# Reading a Nanobody Interface: Lrp/AsnC Family Transcriptional Regulator

The target is an Lrp/AsnC family transcriptional regulator from Euryarchaeota, and the binder is a nanobody. Both are numbered sequentially along the chains shown, not by an antibody scheme.

Target sequence: MNEKDEYIIEKLLNNAKTPKTEIAKELGITEAAVRKRIKQMEDKGIILGYRAIVDWRKINRMNAFTGLDVNPENLLEVLNTLKEIEEVKAAYLTSGDHDILVEMICKDVDQLEEIHKRLAELPGVKRVCPSIVVSIAELK

Starting nanobody: QVQLQESGGGLVQAGGSLRLSCAVSGIDVEYNVMYWYRQAPGKQRELVAIIWPLGRIYYADSAKGRFTISRDNTKNTVYLQMDNLKPEDTAVYYCNALTPRGTYWGQGTQVTVSS

Modelled complex:
């Protein structure tokens, strides 16, 4: 990955809607070359996707980041179950207090609690530690 | 396209050693969780070992002390060194990769341990 690709990633980090023409001008290359580089980074899995960052409370939804402590032998099965749950938007393998950090968007607290109960009952799940987003204090 | 290809299986006498290789294309073994599983005839597939991107390693009880998982990032290959093999280690051995875009399995390599 070269300096131009890193520059493109930094611009998209700051604003994914940054016009490709603006990036091209700043790099001294064509818009087509910028689009090609972005496409290549998407194909290689460097750029995994794009999502809006939303204050879910304002549209009557619940947002939680739930930590899971999981027996290593059951890790793949737990991750497969997470893939089946539509409300799960991402699962991160982490090396901190938890083994998996699960990002969820639910319609209400009852749905969130139902999902947490299901996860707690899975073989190999030792702990389910919810963190419900009550407010977004900073967004850069 | 992600592809995993196991090799290094074969027939070996009890007490012997084999080294399995999993050659990977389409993803980097350095940045993904890599697994070895095995399946004996008539049994469910069982975990053997895991290696995480940052180097954490886990072994199932059946493998501890006898098997060693490792990887060579320049060859994009994951290894399973199997020492002091026993007849109960006879199985098809599979490598597996966990990625943000899916889980991928190899076709497997047969390991047969004679008494």
């Amino acid at each position: 990955m070269n300096e131009k690709d890193e520059y493109i990633i930094e611009k998209l980090l700051n604003n994914a809607k940054t016009p490709k023409t603006e990036i091209a001008k700043e790099l001294g290359i064509t818009e087509a070359a910028v689009r090609k580089r972005i496409k290549q980074m998407e194909d290689k899995g460097i750029i995994l996707g794009y999502r809006a960052i939303v204050d879910w409370r304002k549209i009557n939804r619940m947002n939680a980041f739930t930590g899971l402590d999981v027996n290593p032998e059951n890790l793949l099965e737990v991750l497969n179950t997470l893939k089946e749950i539509e409300e799960v938007k991402a699962a991160y393998l982490t090396s901190g207090d938890h083994d998996i950090l699960v990002e969820m968007i639910c319609k209400d607290v009852d749905q969130l609690e139902e999902i947490h109960k299901r996860l707690a009952e899975l073989p190999g799940v030792k702990r389910v530690c919810p963190s419900i987003v009550v407010s977004i204090a900073e967004l850069k | 396209q992600v592809q995993l290809q196991e090799s290094g299986g074969g027939l070996v006498q009890a007490g012997g050693s084999l080294r399995l290789s999993c050659a990977v294309s389409g993803i980097d073994v350095e940045y993904n969780v890599m697994y070895w599983y095995r399946q004996a005839p008539g049994k469910q597939r069982e975990l053997v070992a895991i290696i995480w991107p940052l180097g954490r390693i886990y072994y199932a009880d059946s493998a501890k002390g006898r098997f060693t998982i490792s990887r060579d990032n320049t060859k994009n290959t994951v290894y399973l060194q199997m020492d002091n093999l026993k007849p109960e280690d006879t199985a098809v051995y599979y490598c597996n990769a966990l990625t943000p875009r899916g889980t991928y399995w190899g076709q497997g390599t047969q390991v047969t341990v004679s008494s």

Every structure and outcome below was computed, not measured, so whether any of these candidates really binds is unknown.

## 1. Leucine 98 to serine, threonine 103 to aspartate

Both substitutions fell in the binder's CDR3. Leu98 lay against the target's Leu79, while Thr103 only grazed the target's Leu76 and Lys83. How might two more polar side chains fare here?

The pair was predicted to be advantageous, and this candidate became the running best. Ser98 formed a hydrogen bond to the target's Lys83, and the binder's Val33 gained contact with the target's Leu93. Asp103 still touched the target only lightly, near Leu76, Asn80 and Lys83. A negative charge near Lys83 may have helped, but the two changes were not separated.

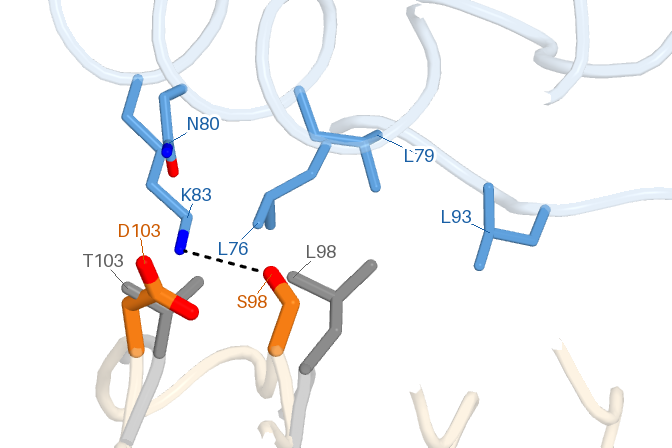
Leucine 98 to serine and threonine 103 to aspartate, with the old side chains in gray, the new ones in orange and the target's Leu76, Leu79, Asn80, Lys83 and Leu93 in blue. The close-ups each come from a single predicted structure, whose polar contacts are dashed; a bond that most other predictions lack is treated as absent in the text.

## 2. Arginine 56 to phenylalanine

Arg56, in the binder's CDR2, formed a salt bridge with the target's Asp99. The substitution exchanged a positive charge for an uncharged aromatic ring.

Predicted affinity fell sharply, and the running best was kept. The model could not place Phe56 with confidence, so its new surroundings are uncertain. The likely reason is the lost charge pairing: phenylalanine cannot form a salt bridge with Asp99.

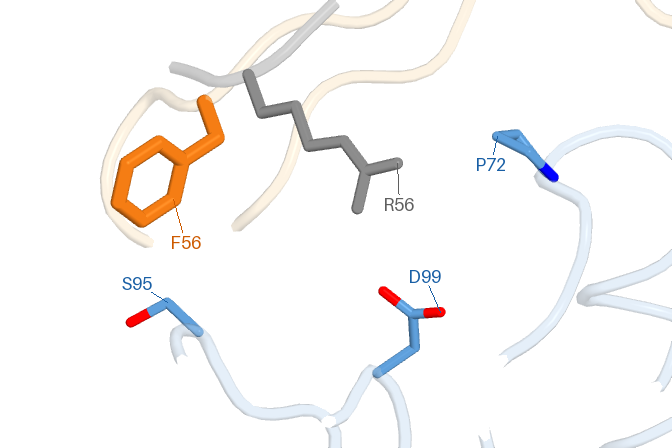
Arginine 56 to phenylalanine, shown with the target's Pro72, Ser95 and Asp99.

## 3. Tyrosine 35 to phenylalanine

Tyr35, in the binder's CDR1, rested against the target's Leu75 and Leu76. Phenylalanine keeps the aromatic ring but drops the hydroxyl group, which had no recorded hydrogen bond to the target.

By the model, this candidate was more likely to bind, and it became the new running best. Phe35 touched the same two leucines. Since the contacts did not change, they do not explain the gain by themselves; a less polar ring may simply suit these greasy neighbors better.

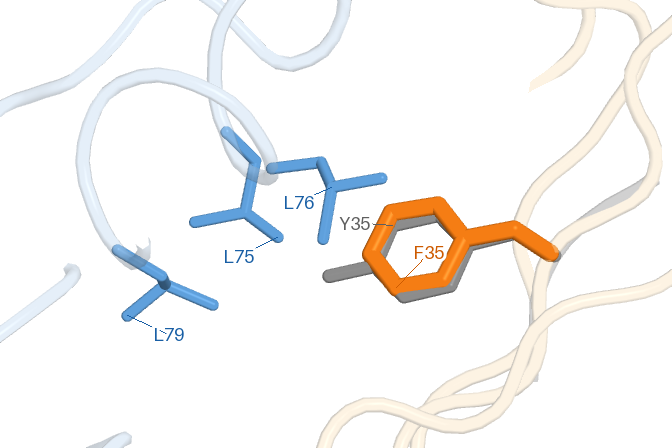
Tyrosine 35 to phenylalanine, shown with the target's Leu75, Leu76 and Leu79.

## 4. Tryptophan 52 to arginine, arginine 56 to threonine

Both positions are in the binder's CDR2. Trp52 lay against the target's Leu75, and Arg56 held its salt bridge with the target's Asp99. Together, the substitutions moved the positive charge from position 56 to position 52.

The combination was predicted to be damaging, and the running best stood. Arg52 came only marginally within reach of Asp99, and Thr56 settled into no lasting contact with the target. The relocated charge probably did not make up for the lost salt bridge, though losing tryptophan's contact with Leu75 may also have contributed.

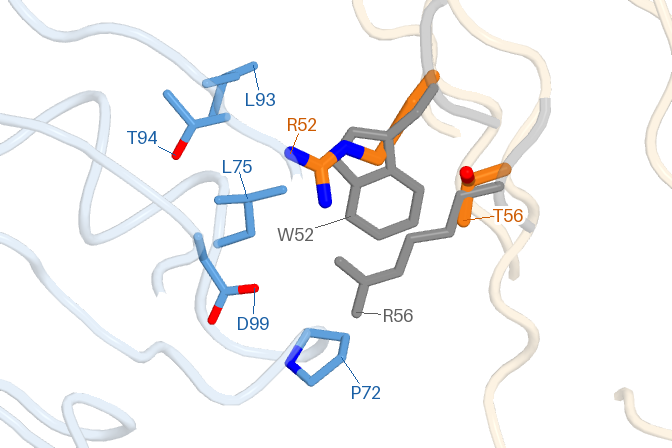
Tryptophan 52 to arginine and arginine 56 to threonine, shown with the target's Pro72, Leu75, Leu93, Thr94 and Asp99.

## 5. Isoleucine 50 to phenylalanine, tyrosine 58 to aspartate

These are two more CDR2 positions on the binder. Ile50 touched the target's Pro72. Tyr58 lay against the target's Pro72 and Glu73 and also formed a hydrogen bond to Glu73.

The pair was much less likely to bind, by the model, so the running best did not change. Phe50 kept Pro72 and added the target's Leu75, and the binder's Trp52 gained the target's Leu93. Asp58 kept only Pro72. Placing a negative charge near Glu73, which is also negative, is a plausible cause, but the pair does not show how much each change cost.

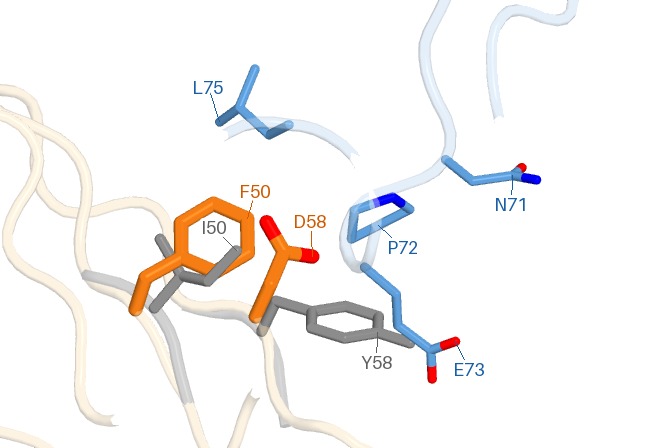
Isoleucine 50 to phenylalanine and tyrosine 58 to aspartate, shown with the target's Asn71, Pro72, Glu73 and Leu75.

## 6. Tyrosine 58 to leucine, serine 98 to leucine

In the binder's CDR2, Tyr58 contacted the target's Pro72 and Glu73, with a hydrogen bond to Glu73. In CDR3, Ser98 now touched the target's Leu76, Leu79 and Lys83 only lightly. This candidate put leucine at both positions.

Predicted affinity fell by a large margin, and the running best remained in place. There were gains: Leu98 rested on Leu79, while the binder's Asp103 contacted Leu76 and formed a salt bridge with Lys83. But Leu58 kept only Pro72, and the binder's Ile50 lost its own contact there. Leucine's side chain cannot hydrogen bond to Glu73, which may account for part of the fall.

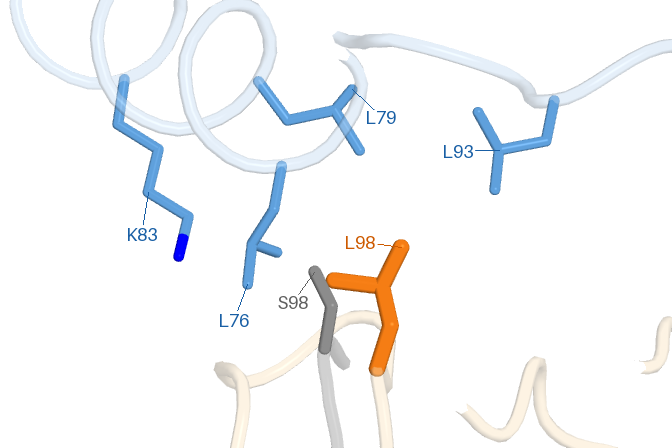
Serine 98 to leucine, shown with the target's Leu76, Leu79, Lys83 and Leu93.

## 7. Asparagine 96 to histidine, arginine 101 to asparagine

Both substitutions were in the binder's CDR3. Asn96 touched the target's Leu76, and the side chain of Arg101 formed a hydrogen bond to the backbone of the target's Asp43.

The model judged this candidate less likely to bind, and the running best carried on. His96 still met Leu76, and the binder's Asp103 gained a salt bridge with the target's Lys83. Asn101 merely brushed the target's Gly45 and Leu48. The shorter side chain's loss of the backbone hydrogen bond is a reasonable suspect, though histidine 96 was not tested alone.

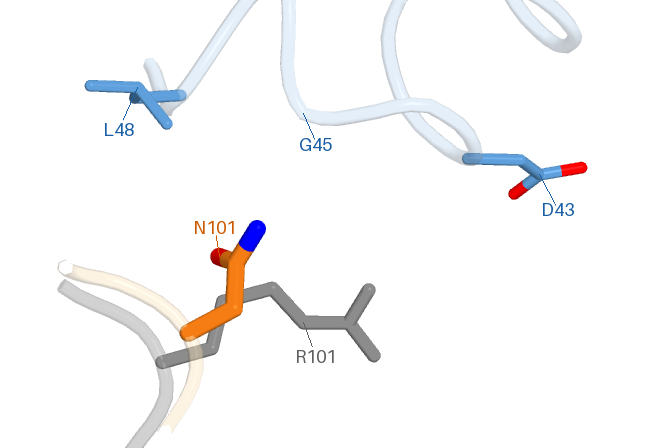
Arginine 101 to asparagine, shown with the target's Asp43, Gly45 and Leu48.

## 8. Isoleucine 50 to methionine

Ile50, in the binder's CDR2, lay against the target's Pro72. Methionine is also nonpolar, but its side chain is longer and more flexible.

The substitution was predicted to be damaging, and the running best was retained. Yet Met50 kept Pro72 and added the target's Leu75, while the binder's Trp52 gained contact with the target's Leu93 and Asp99. The contacts do not explain this result.

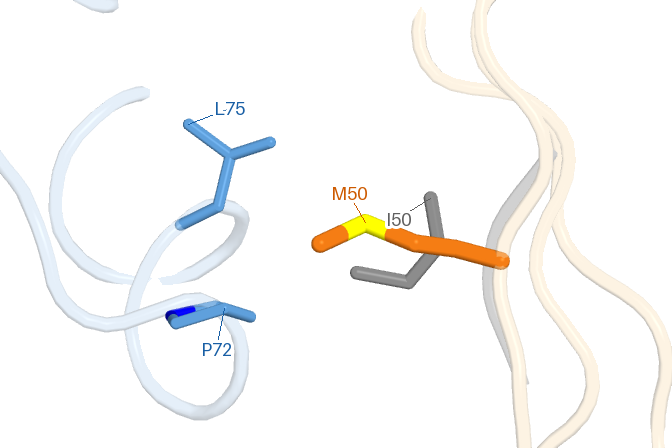
Isoleucine 50 to methionine, shown with the target's Pro72 and Leu75.

## 9. Tyrosine 58 to methionine, serine 98 to glutamine

The binder's Tyr58 again supplied contacts with the target's Pro72 and Glu73 and a hydrogen bond to Glu73. Ser98 had only slight contact with the target's Leu76, Leu79 and Lys83.

Predicted affinity dropped steeply, leaving the running best as it was. Gln98 lay against Leu76 and Leu79 and formed a hydrogen bond to Lys83, and the binder's Leu47 gained Pro72. Met58, however, kept only Pro72, and the binder's Asp61 came near Glu73, which has the same charge. Losing the tyrosine's hydrogen bond may have outweighed the new contacts.

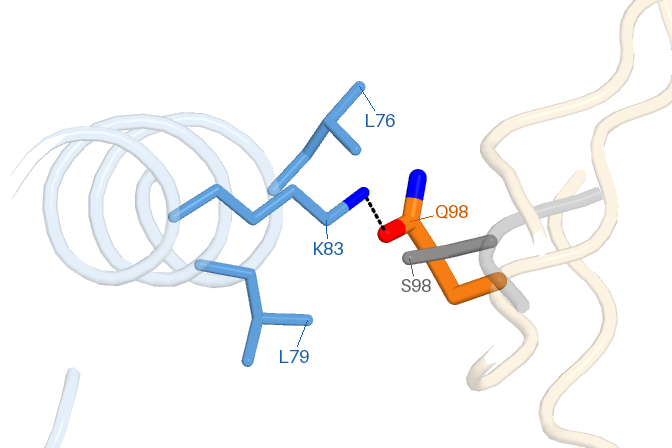
Serine 98 to glutamine, shown with the target's Leu76, Leu79 and Lys83.

## 10. Phenylalanine 35 to histidine, aspartate 103 to tyrosine

In the binder's CDR1, Phe35 rested on the target's Leu75 and Leu76. In CDR3, Asp103 was lightly in touch with the target's Leu76, Asn80 and Lys83.

This candidate was far less likely to bind, by the model, and the running best was not replaced. Tyr103 gained a good deal: contact with Leu76, Leu79 and Asn80, and a hydrogen bond to the backbone of Leu79. His35 kept only a faint contact with Leu75. A more polar ring probably suits the leucines less well, though the pair leaves the blame shared.

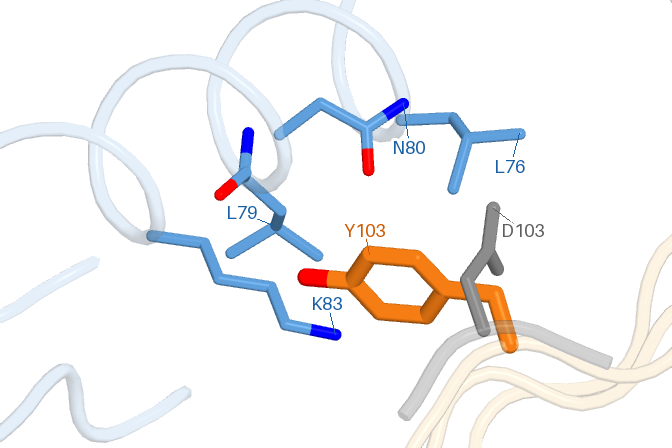
Aspartate 103 to tyrosine, shown with the target's Leu76, Leu79, Asn80 and Lys83.

## 11. Tyrosine 58 to histidine, aspartate 103 to lysine

The binder's Tyr58 touched the target's Pro72 and Glu73 and formed a hydrogen bond to Glu73. Asp103 sat at the margin of the target's Leu76, Asn80 and Lys83. Here the first residue became another ring, and the second reversed its charge.

The pair was predicted to be damaging, and the running best held. His58 preserved the hydrogen bond to Glu73 and the contact with Pro72. Lys103 lay against Leu76, Leu79 and Asn80. Its positive charge near Lys83 may have been unfavorable, but histidine 58 could also have contributed.

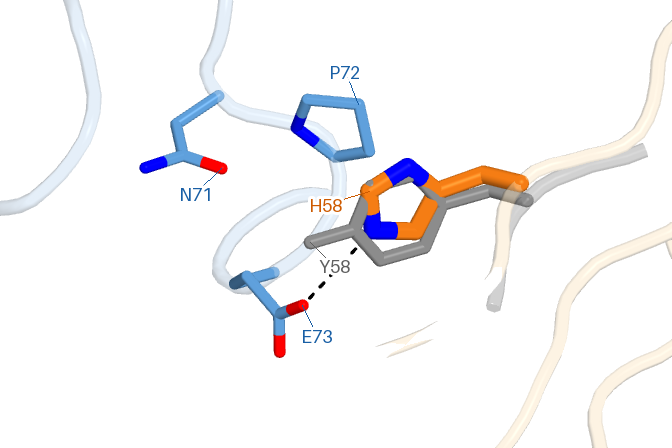
Tyrosine 58 to histidine, shown with the target's Asn71, Pro72 and Glu73.

## 12. Phenylalanine 35 to asparagine, serine 98 to glycine

The binder's Phe35 contacted the target's Leu75 and Leu76, while Ser98 made light contact with the target's Leu76, Leu79 and Lys83. The substitutions brought a small polar side chain to position 35 and removed the side chain at 98.

Predicted affinity fell heavily, and the running best stayed. Neither new residue could be positioned reliably. Replacing a nonpolar ring beside leucines with a polar amide is a likely source of the loss, but glycine's share is unknown.

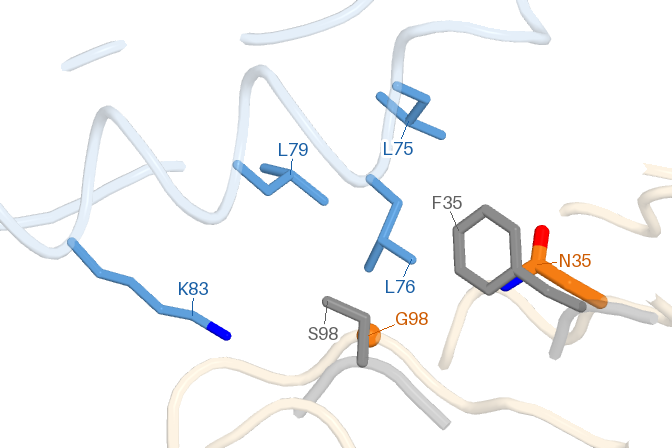
Phenylalanine 35 to asparagine and serine 98 to glycine, shown with the target's Leu75, Leu76, Leu79 and Lys83.

## 13. Valine 33 to leucine, serine 98 to phenylalanine

Val33, in the binder's CDR1, lay against the target's Leu93. Ser98, in CDR3, lightly touched the target's Leu76, Leu79 and Lys83. Both substitutions brought larger nonpolar side chains.

The combination was predicted to be advantageous, and it became the running best. Leu33 kept Leu93 and added the target's Leu75. Phe98 rested against Leu76, Leu79, Asn80 and Lys83, although the binder's Phe35 lost its contact with Leu75. Greater nonpolar contact with the target's leucines probably helped, but the pair does not divide the credit.

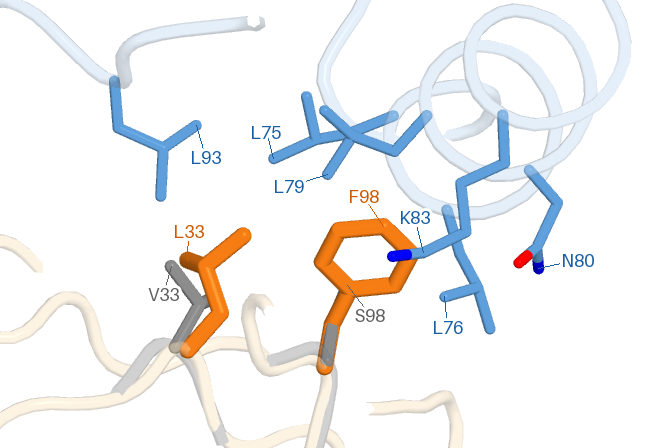
Valine 33 to leucine and serine 98 to phenylalanine, shown with the target's Leu75, Leu76, Leu79, Asn80, Lys83 and Leu93.

## 14. Phenylalanine 98 to leucine, threonine 99 to tyrosine

The binder's Phe98 touched the target's Leu76, Leu79, Asn80 and Lys83. Its neighbor in CDR3, Thr99, had no lasting contact with the target.

By the model, this candidate was much less likely to bind, so the running best was carried forward unchanged. Leu98 kept Leu76 and Leu79 but not Asn80 or Lys83, and the binder's Asn96 lost Leu76. Tyr99 skimmed the target's Lys44, Gly45, Leu48 and Lys83. The side chain of the binder's Arg101 switched its hydrogen bond from the backbone of Glu42 to that of Leu48, and the backbone of the binder's Gly102 gained one to Lys83. The smaller contact made by Leu98 may be part of the cause.

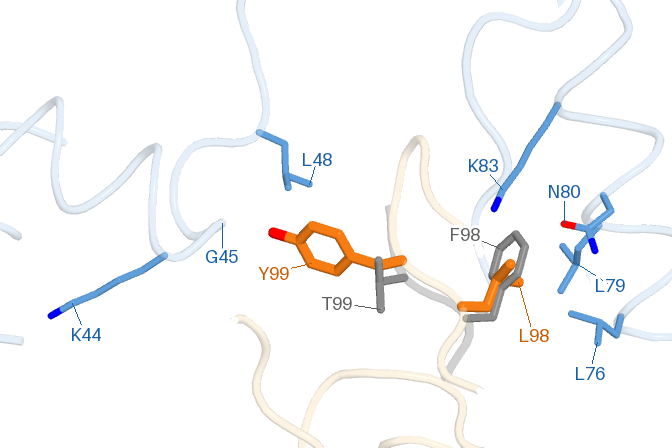
Phenylalanine 98 to leucine and threonine 99 to tyrosine, shown with the target's Lys44, Gly45, Leu48, Leu76, Leu79, Asn80 and Lys83.

## 15. Phenylalanine 98 to leucine

This candidate made the position 98 substitution alone. The binder's Phe98 still spanned the target's Leu76, Leu79, Asn80 and Lys83.

Predicted affinity fell, though less severely than when tyrosine 99 came with it, and the running best was kept. Leu98 again touched only Leu76 and Leu79, and the binder's Asn96 again lost Leu76. Phenylalanine's larger nonpolar surface probably suits this spot better. The comparison also suggests that tyrosine 99 added harm of its own.

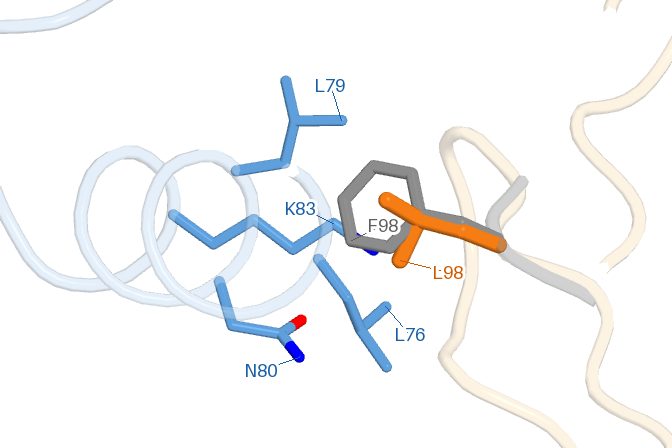
Phenylalanine 98 to leucine, shown with the target's Leu76, Leu79, Asn80 and Lys83.

## The overall best and what this target wants

The best candidate was the one from the thirteenth trial. It differs from the start by leucine 33, phenylalanine 35, phenylalanine 98 and aspartate 103, and its predicted affinity is far higher than the starting nanobody's.

Final nanobody: QVQLQESGGGLVQAGGSLRLSCAVSGIDVEYNLMFWYRQAPGKQRELVAIIWPLGRIYYADSAKGRFTISRDNTKNTVYLQMDNLKPEDTAVYYCNAFTPRGDYWGQGTQVTVSS

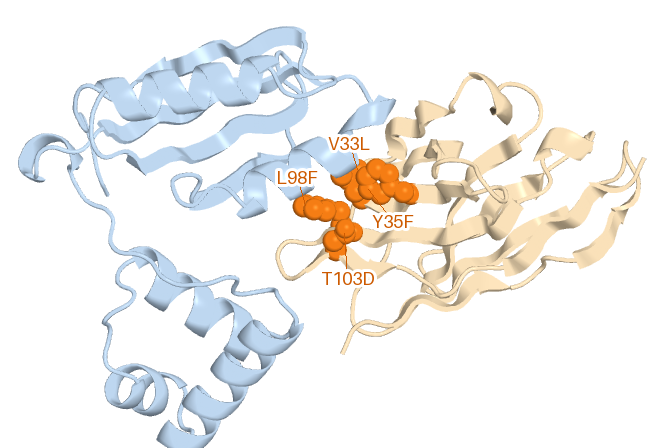
The whole final complex, with the target in pale blue, the binder in pale orange and the side chains that differ from the start as orange spheres.

The predictions favor nonpolar side chains against the target's Leu75, Leu76, Leu79 and Leu93. At binder position 35, phenylalanine beat tyrosine in a direct test, while histidine and asparagine appeared only in losing pairs. At 98, phenylalanine beat leucine directly. Leucine 33 is promising but was never isolated.

At the edges of this patch, polarity and charge matter. The predictions strongly favor keeping arginine 56 opposite the target's Asp99. They also favor tyrosine 58 beside Pro72 and Glu73: aspartate, leucine, methionine and histidine all lost there, though always alongside another change. Aspartate 103 suits the neighborhood of Asn80 and Lys83, and in the final model it forms a hydrogen bond to Asn80; its separate contribution is unproven. Arginine 101, which reaches the target's backbone, also looks worth keeping, with similar doubt.

Isoleucine 50 is best left alone, since even methionine lowered the prediction. The broader caution is against trading away the Asp99 salt bridge, putting polar groups at position 35, or counting contacts alone: several losing candidates gained new ones.